The target is a DUF1659 domain-containing protein from Clostridiaceae.

Target sequence: MAVTKNIDSVSLSIEVQKGTDKAGDPIYTKKTFSNIKKDAAPENVYAVADAIKGAMQAKTRDYFINESSSLANA

Starting binder: GLKKKIKKIIKELEKLAKKYKNKDVEKFLKNFKKKFEKKSDSFSEFLDLFKKFLKKNPDSFLDEGSEEFDELLEKLAELLFEVAEYFND

Predicted starting complex, target first:
């Protein structure tokens, strides 16, 4: 009974193309959607991300689940 | 609790759609709300409704990067996430 890891926040990021660099390669930035339930199933997060992608005309790349956790000694 | 939270998010989205005078989103929300009140069978049915809305109204979010696009999309995502949670319970 010692240190615990506690998820504090979960968010979704979608990489969205914002231009090209000097070499002509695409530049991606992340669009982040906060306040996802900590126990959200990855399959549902992916399905929502895929639907959101459909609202965008810009090219997208990868989806990410971002988790931030704290450590506590309980 | 989850039904209440989803209804609250729908109301917030209705206010945003009126703020931006976005009639297509208003109509979508009316249909979404009707489907939710009918006790739909699954999350996928709501996801399909949203996808069909985007397909029929490709110009609804014309101004990517605009305040309207960002606010509406963030709230629509929040709605979809909450409905997904509702059907996990």
């Amino acid at each position: 009974m010692a240190v615990t890891k506690n998820i504090d926040s979960v968010s979704l990021s979608i990489e969205v193309q914002k231009g090209t660099d000097k070499a002509g390669d695409p530049i991606y930035t992340k669009k982040t959607f906060s306040n996802i339930k900590k126990d959200a199933a990855p399959e549902n997060v992916y399905a929502v991300a895929d639907a959101i992608k459909g609202a965008m005309q810009a090219k997208t790349r990868d989806y990410f689940i971002n988790e931030s956790s704290s450590l506590a000694n309980a | 609790g989850l039904k209440k939270k989803i209804k609250k998010i729908i109301k917030e989205l209705e206010k945003l759609a009126k703020k931006y005078k976005n009639k297509d989103v208003e109509k979508f929300l009316k249909n979404f709300k009707k489907k939710f009140e009918k006790k739909s069978d699954s999350f996928s049915e709501f996801l399909d409704l949203f996808k069909k809305f985007l397909k029929k109204n490709p110009d609804s979010f014309l101004d990517e990067g605009s305040e309207e696009f960002d606010e509406l999309l963030e709230k629509l995502a929040e709605l979809l996430f909450e409905v997904a949670e509702y059907f996990n319970d």

All structures and binding effects here come from computed models of the complex, not from measurements.

## Positions 73 and 81

Would you expect L73Y with F81K to help this binder engage the target? No, the pair is predicted to hinder engagement severely. In the parent, meaning the best design so far, L73 rests on target F33 and I52, and F81 sits among target L12, I36, V45 and V48. The mutant finds no reliable pose. Burying lysine's charge in that greasy patch is probably costly, though tyrosine may share the blame.

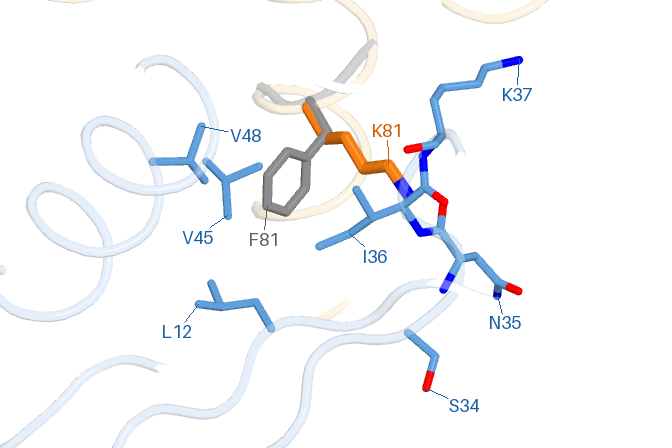
F81K, laid onto the parent's pose near target L12, I36, V45 and V48, with the old side chain gray, the new one orange and target residues blue. These views use one predicted model apiece and draw its polar contacts as dashes; the text goes by what most predictions agree on, which may be fewer bonds.

## Positions 61 and 73

Does F61R with L73I weaken the interaction? No, the modelled interaction is essentially unaffected, and the parent stays. Isoleucine keeps leucine's hold on target F33 and I52. Arginine still touches target A55, and its backbone hydrogen-bonds to target Q57, while binder E64 loses its bond to that residue. Gains and losses may cancel.

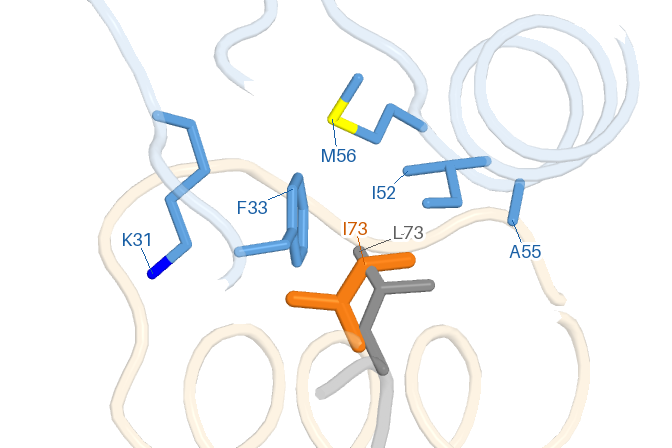
L73I beside target F33 and I52.

## Positions 74 and 84

Can the E74F, A84S mutant out-bind the parent? No, it is predicted to fall short. Binder position 74 still meets target F33, and position 84 still meets target N44. Neither larger side chain finds a new partner, and the contacts do not reveal which one hurts.

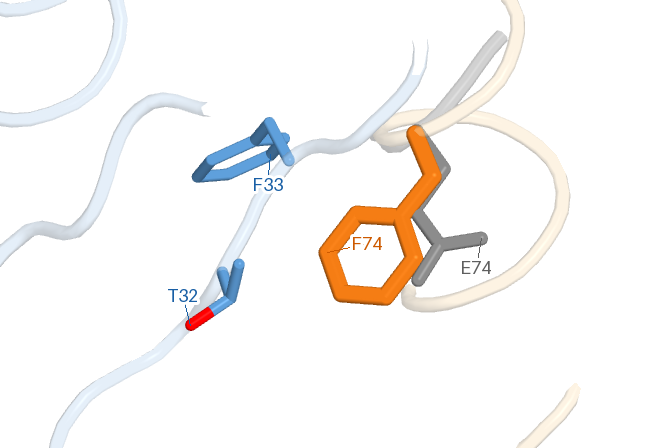
E74F beside target T32 and F33.

## Position 47

Judge the L47F mutant: does binding drop? Yes, predicted binding drops. Leucine touches target A47, while phenylalanine also reaches V48 and A51. Broader contact is no guarantee of a better fit, and the ring may sit awkwardly against this target helix.

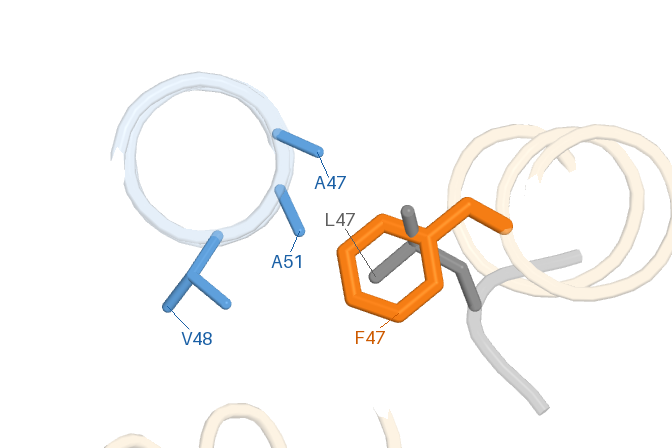
L47F against target A47, V48 and A51.

## Positions 73 and 85

Does L73N with E85D leave affinity intact? No, computed affinity drops sharply. The parent's L73 covers target F33 and I52, and its E85 lies against target K37, but the mutant has no convincing placement. Polar asparagine on a hydrophobic surface is the likelier culprit, since aspartate keeps glutamate's charge.

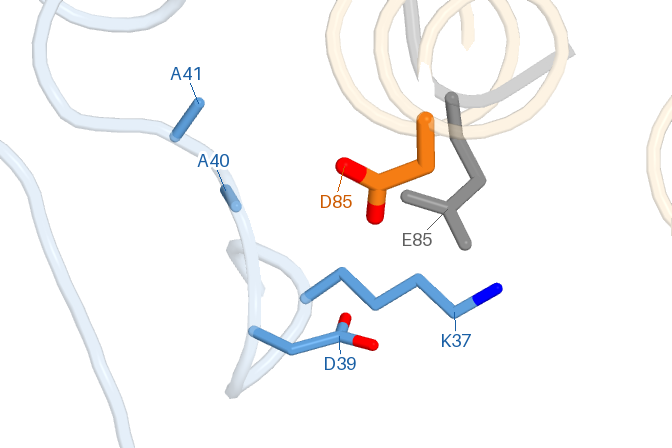
E85D near target K37, D39, A40 and A41.

## Positions 61 and 80

Would you expect F61G with L80H to help engagement? No, the prediction is much poorer. The parent's F61 leans on target A55 and its L80 on target V48, whereas the mutant cannot be docked with confidence. Glycine removes a side chain and histidine brings polarity to a nonpolar contact, so either could be responsible.

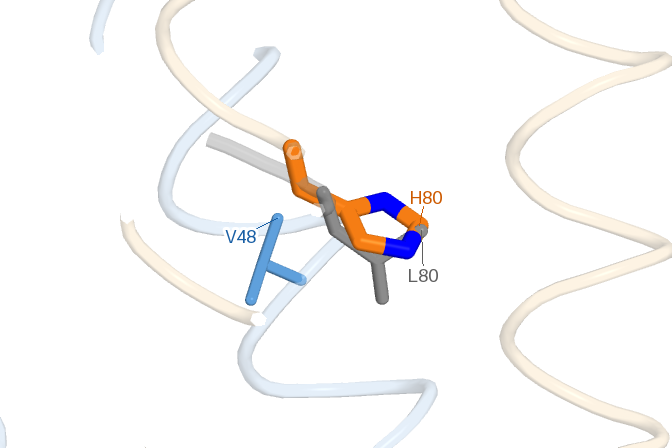
L80H beside target V48.

## Positions 82 and 85

Does E82L with E85D weaken the interaction? No, the modelled interaction tightens, and this mutant becomes the parent. Binder position 82 has no steady partner before or after. The shorter D85 keeps contact with target K37 and, in this pose, avoids the negative charge of target D39. Less repulsion may help, as may shedding E82's charge; the two replacements are not tested apart.

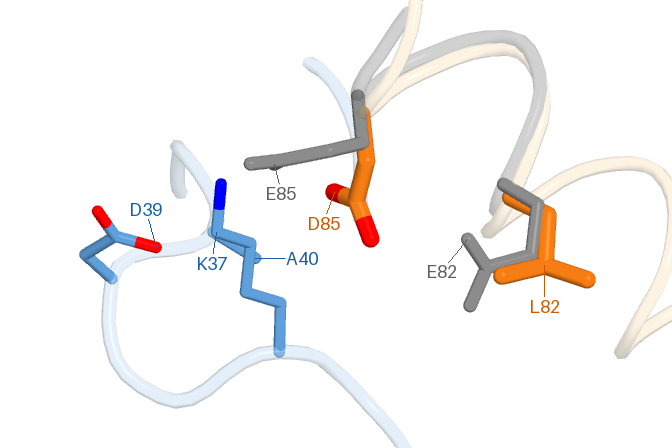
E85D and E82L near target K37, D39 and A40.

## Position 80

Can the L80I mutant out-bind the parent? No, it falls short in the prediction. Leucine lies firmly against target V48, while isoleucine only grazes it, and binder F43 loses V48 too. Branching nearer the backbone seems to leave the side chain poorly shaped for this contact.

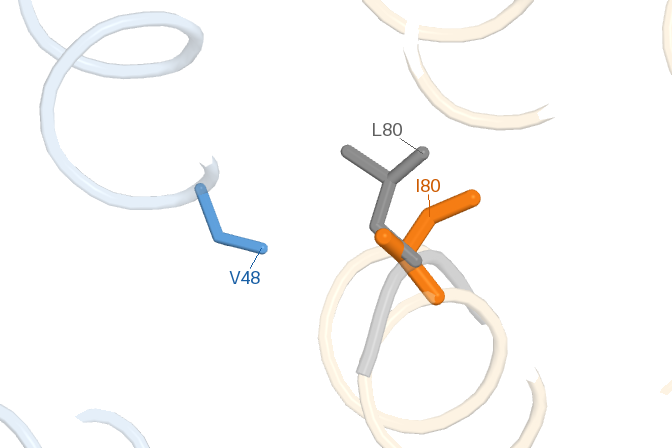
L80I beside target V48.

## Positions 51 and 64

Judge the K51I, E64K mutant: does binding drop? Yes, predicted binding drops steeply. In the parent, K51 touches target A51, while E64 rests on target M56 and Q57 and hydrogen-bonds to the backbone of Q57 and A58. No dependable pose remains. Lysine cannot accept hydrogen bonds as glutamate does, which may matter, but K51I could also contribute.

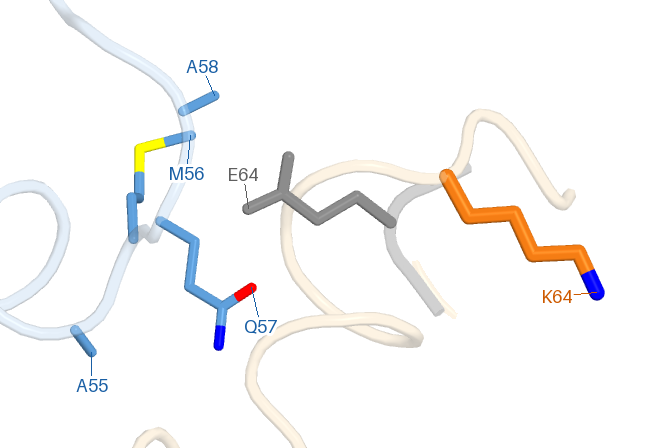
E64K near target M56, Q57 and A58.

## Positions 60 and 81

Does S60F with F81V leave affinity intact? No, predicted affinity actually increases, and both replacements carry forward. Binder position 60 makes no lasting target contact either way. Valine gives up target L12 but keeps I36, V45 and V48. The pose shifts, bringing binder F50 and L54 onto target I52 and binder L2 onto target K37, while binder F43 loses its contacts. A smaller hydrophobic residue may let the binder settle differently, though S60F could play a part.

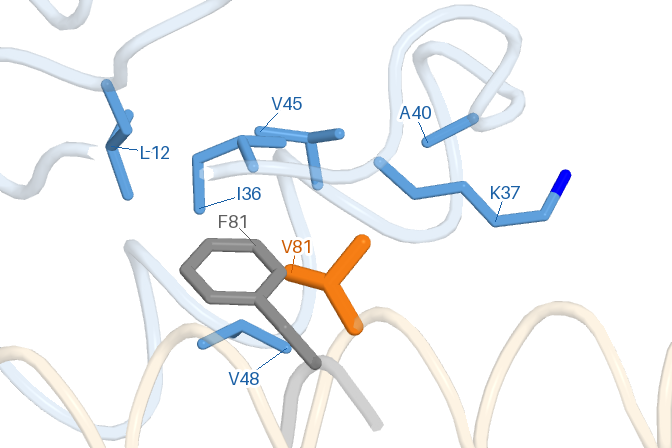
F81V among target L12, I36, V45 and V48.

## Position 77

Would you expect A77L to help engagement? No, it should hinder it badly, according to the model. Alanine touches only target F33, and leucine adds L12, I36, V48 and I52. Yet binder V81 loses target V45, and binder D85 loses its hydrogen bond to the backbone of target A41. The extra bulk probably wedges this binder helix out of place.

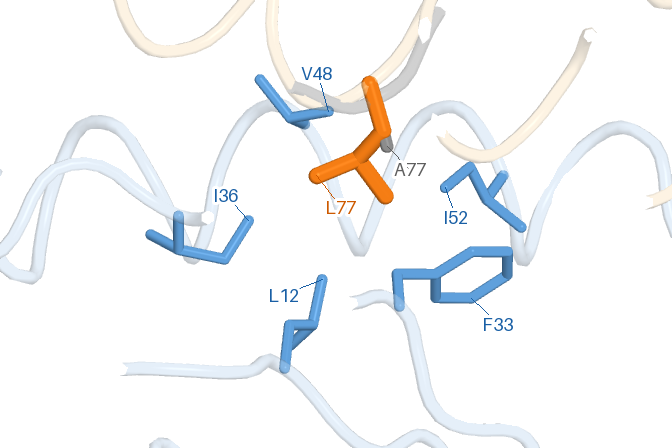
A77L among target L12, F33, I36, V48 and I52.

## Positions 61 and 64

Does F61Y with E64Y weaken the interaction? Yes, the computed interaction weakens. Binder position 61 keeps target A55 and M56 but trades I52 for Q57, and position 64 moves from brushing target K31 to lying on K18. Binder L54 also leaves I52, so poorer cover of that hydrophobic residue may explain the loss.

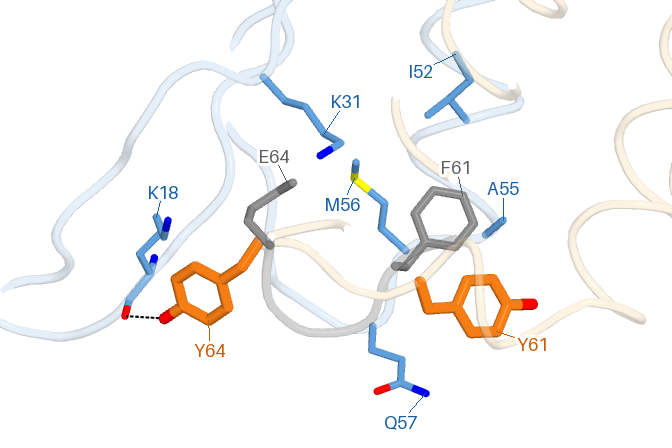
F61Y and E64Y near target K18, I52, A55, M56 and Q57.

## Positions 47 and 80

Can the L47H, L80I mutant out-bind the parent? No, it is predicted to fall far short. Histidine keeps target A47 and A51 and adds a hydrogen bond to A47's backbone, while isoleucine still meets target V48. Elsewhere, contacts with target A55, F33 and N35 are lost. L80I already hurt alone, and a polar ring on a nonpolar surface may compound the damage.

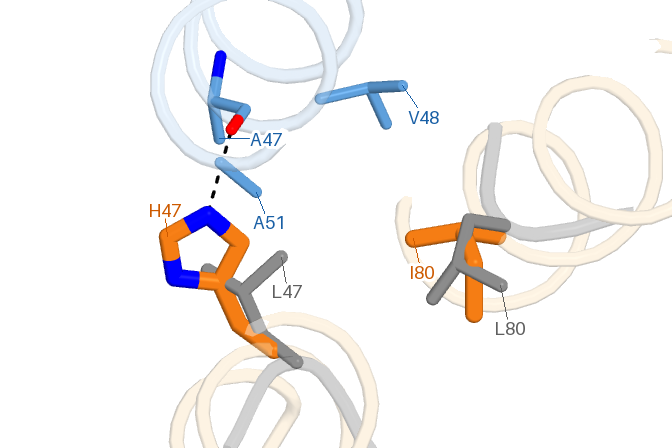
L47H and L80I against target A47, V48 and A51.

## Position 74

Judge the E74L mutant: does binding drop? Yes, modelled binding drops heavily. In the current pose, glutamate lies on target F33 and S34 and hydrogen-bonds to both the backbone and side chain of S34. Leucine keeps only F33. Losing those bonds to the target's strand is the likely cost.

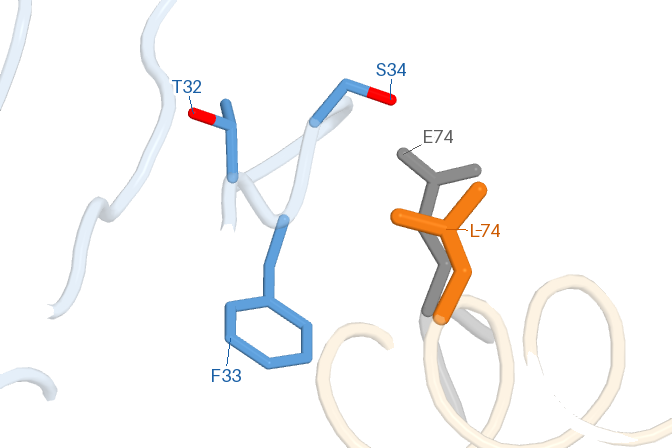
E74L beside target F33 and S34.

## Position 73

Does L73W leave affinity intact? No, expected affinity collapses. Leucine sits against target F33, but with tryptophan no credible pose emerges. Of the replacements tried here, only isoleucine appears in a tolerated mutant, suggesting that the site needs a medium aliphatic side chain.

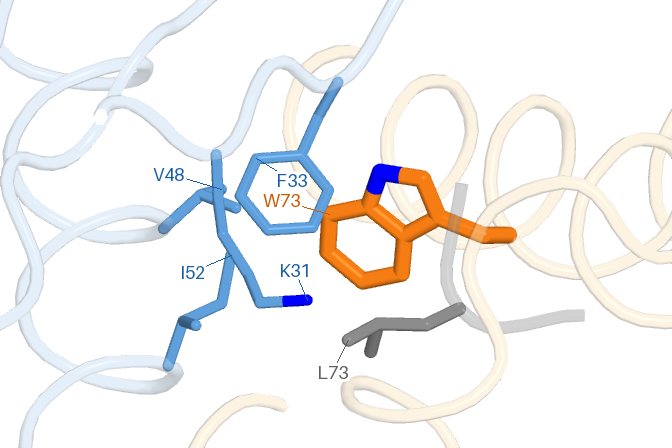
L73W near target F33, V48 and I52.

## Positions 50 and 77

Would you expect F50L with A77K to help engagement? No, they are predicted to hinder it greatly. The parent's F50 covers target A51 and I52, and its A77 touches target F33; the mutant's placement is uncertain. Lysine brings charge and length where leucine already seemed too large, though losing the ring at position 50 may hurt too.

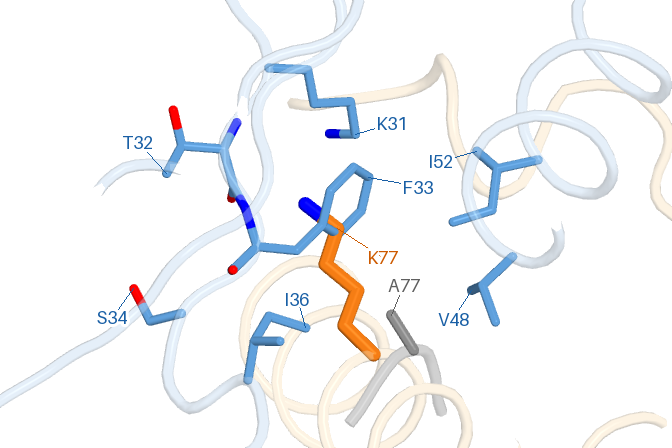
A77K, laid onto the parent's pose near target F33, I36, V48 and I52.

## Position 84

Does A84G weaken the interaction? No, the predicted interaction tightens, making this mutant the parent. Alanine rests against target N44, whereas glycine hydrogen-bonds to it through the backbone. Binder F43 regains N44, and binder L47 reaches target V48. Removing the methyl group probably permits a closer approach, outweighing glycine's usual cost in a helix.

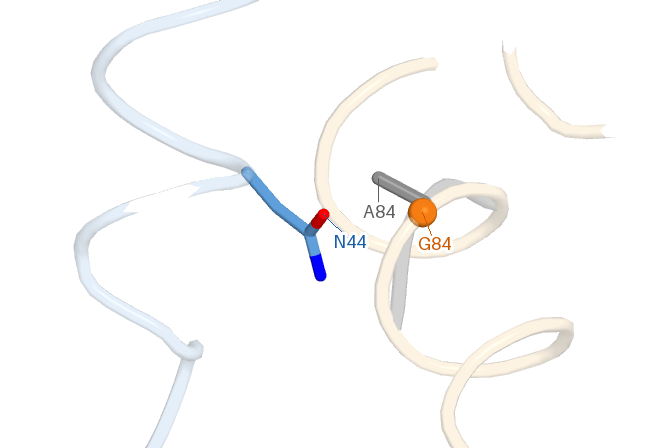
A84G beside target N44.

## Position 50

Can the F50N mutant out-bind the parent? No, it falls far short in the model. Phenylalanine lies over target A51 and I52, and with asparagine no trustworthy pose is found. A small polar amide presumably cannot supply the ring's broad hydrophobic surface.

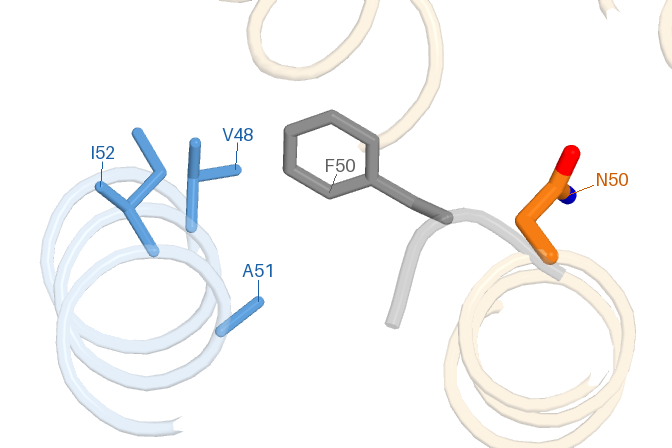
F50N, laid onto the parent's pose near target V48, A51 and I52.

## What the target wants

The best design carries S60F, F81V, E82L, A84G and E85D, and is predicted, with a confident interface, to bind far better than the start.

Final binder: GLKKKIKKIIKELEKLAKKYKNKDVEKFLKNFKKKFEKKSDSFSEFLDLFKKFLKKNPDFFLDEGSEEFDELLEKLAELLVLVGDYFND

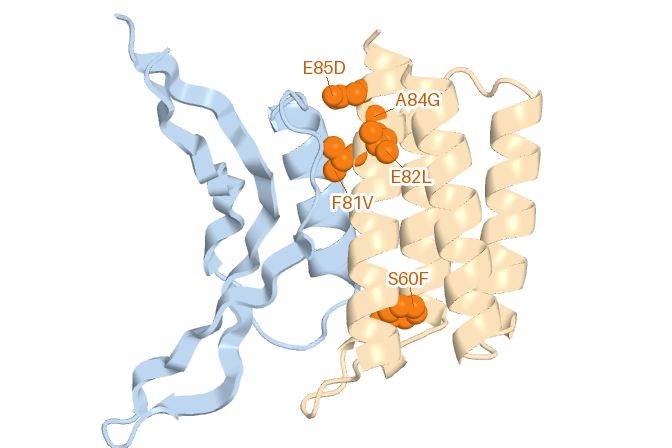
The final complex, with the target pale blue, the binder pale orange and side chains that differ from the start as orange spheres.

The predictions favor closely fitted hydrophobic side chains over target F33, I36 and the helix face from V45 to A55. On the binder, that means leucine at 47 and 80, phenylalanine at 50, a medium aliphatic residue at 73, alanine at 77 and valine at 81, with L54 and F61 helping to cover target I52 and A55.

Around this core, they favor binder E74 hydrogen-bonding to target S34, and glycine at binder position 84 beside target N44. Binder D70 and D85 form salt bridges with target K31 and K37, although D85 ends up near target D39 again. Binder F60 and L82 arrived with other replacements, so their own value is unknown.

The models argue against polar or charged groups in the hydrophobic core, extra bulk at binder positions 47, 73 and 77, and trading E74's hydrogen bonds for a greasy side chain. Here, a side chain that fits tends to do better than one that simply touches more.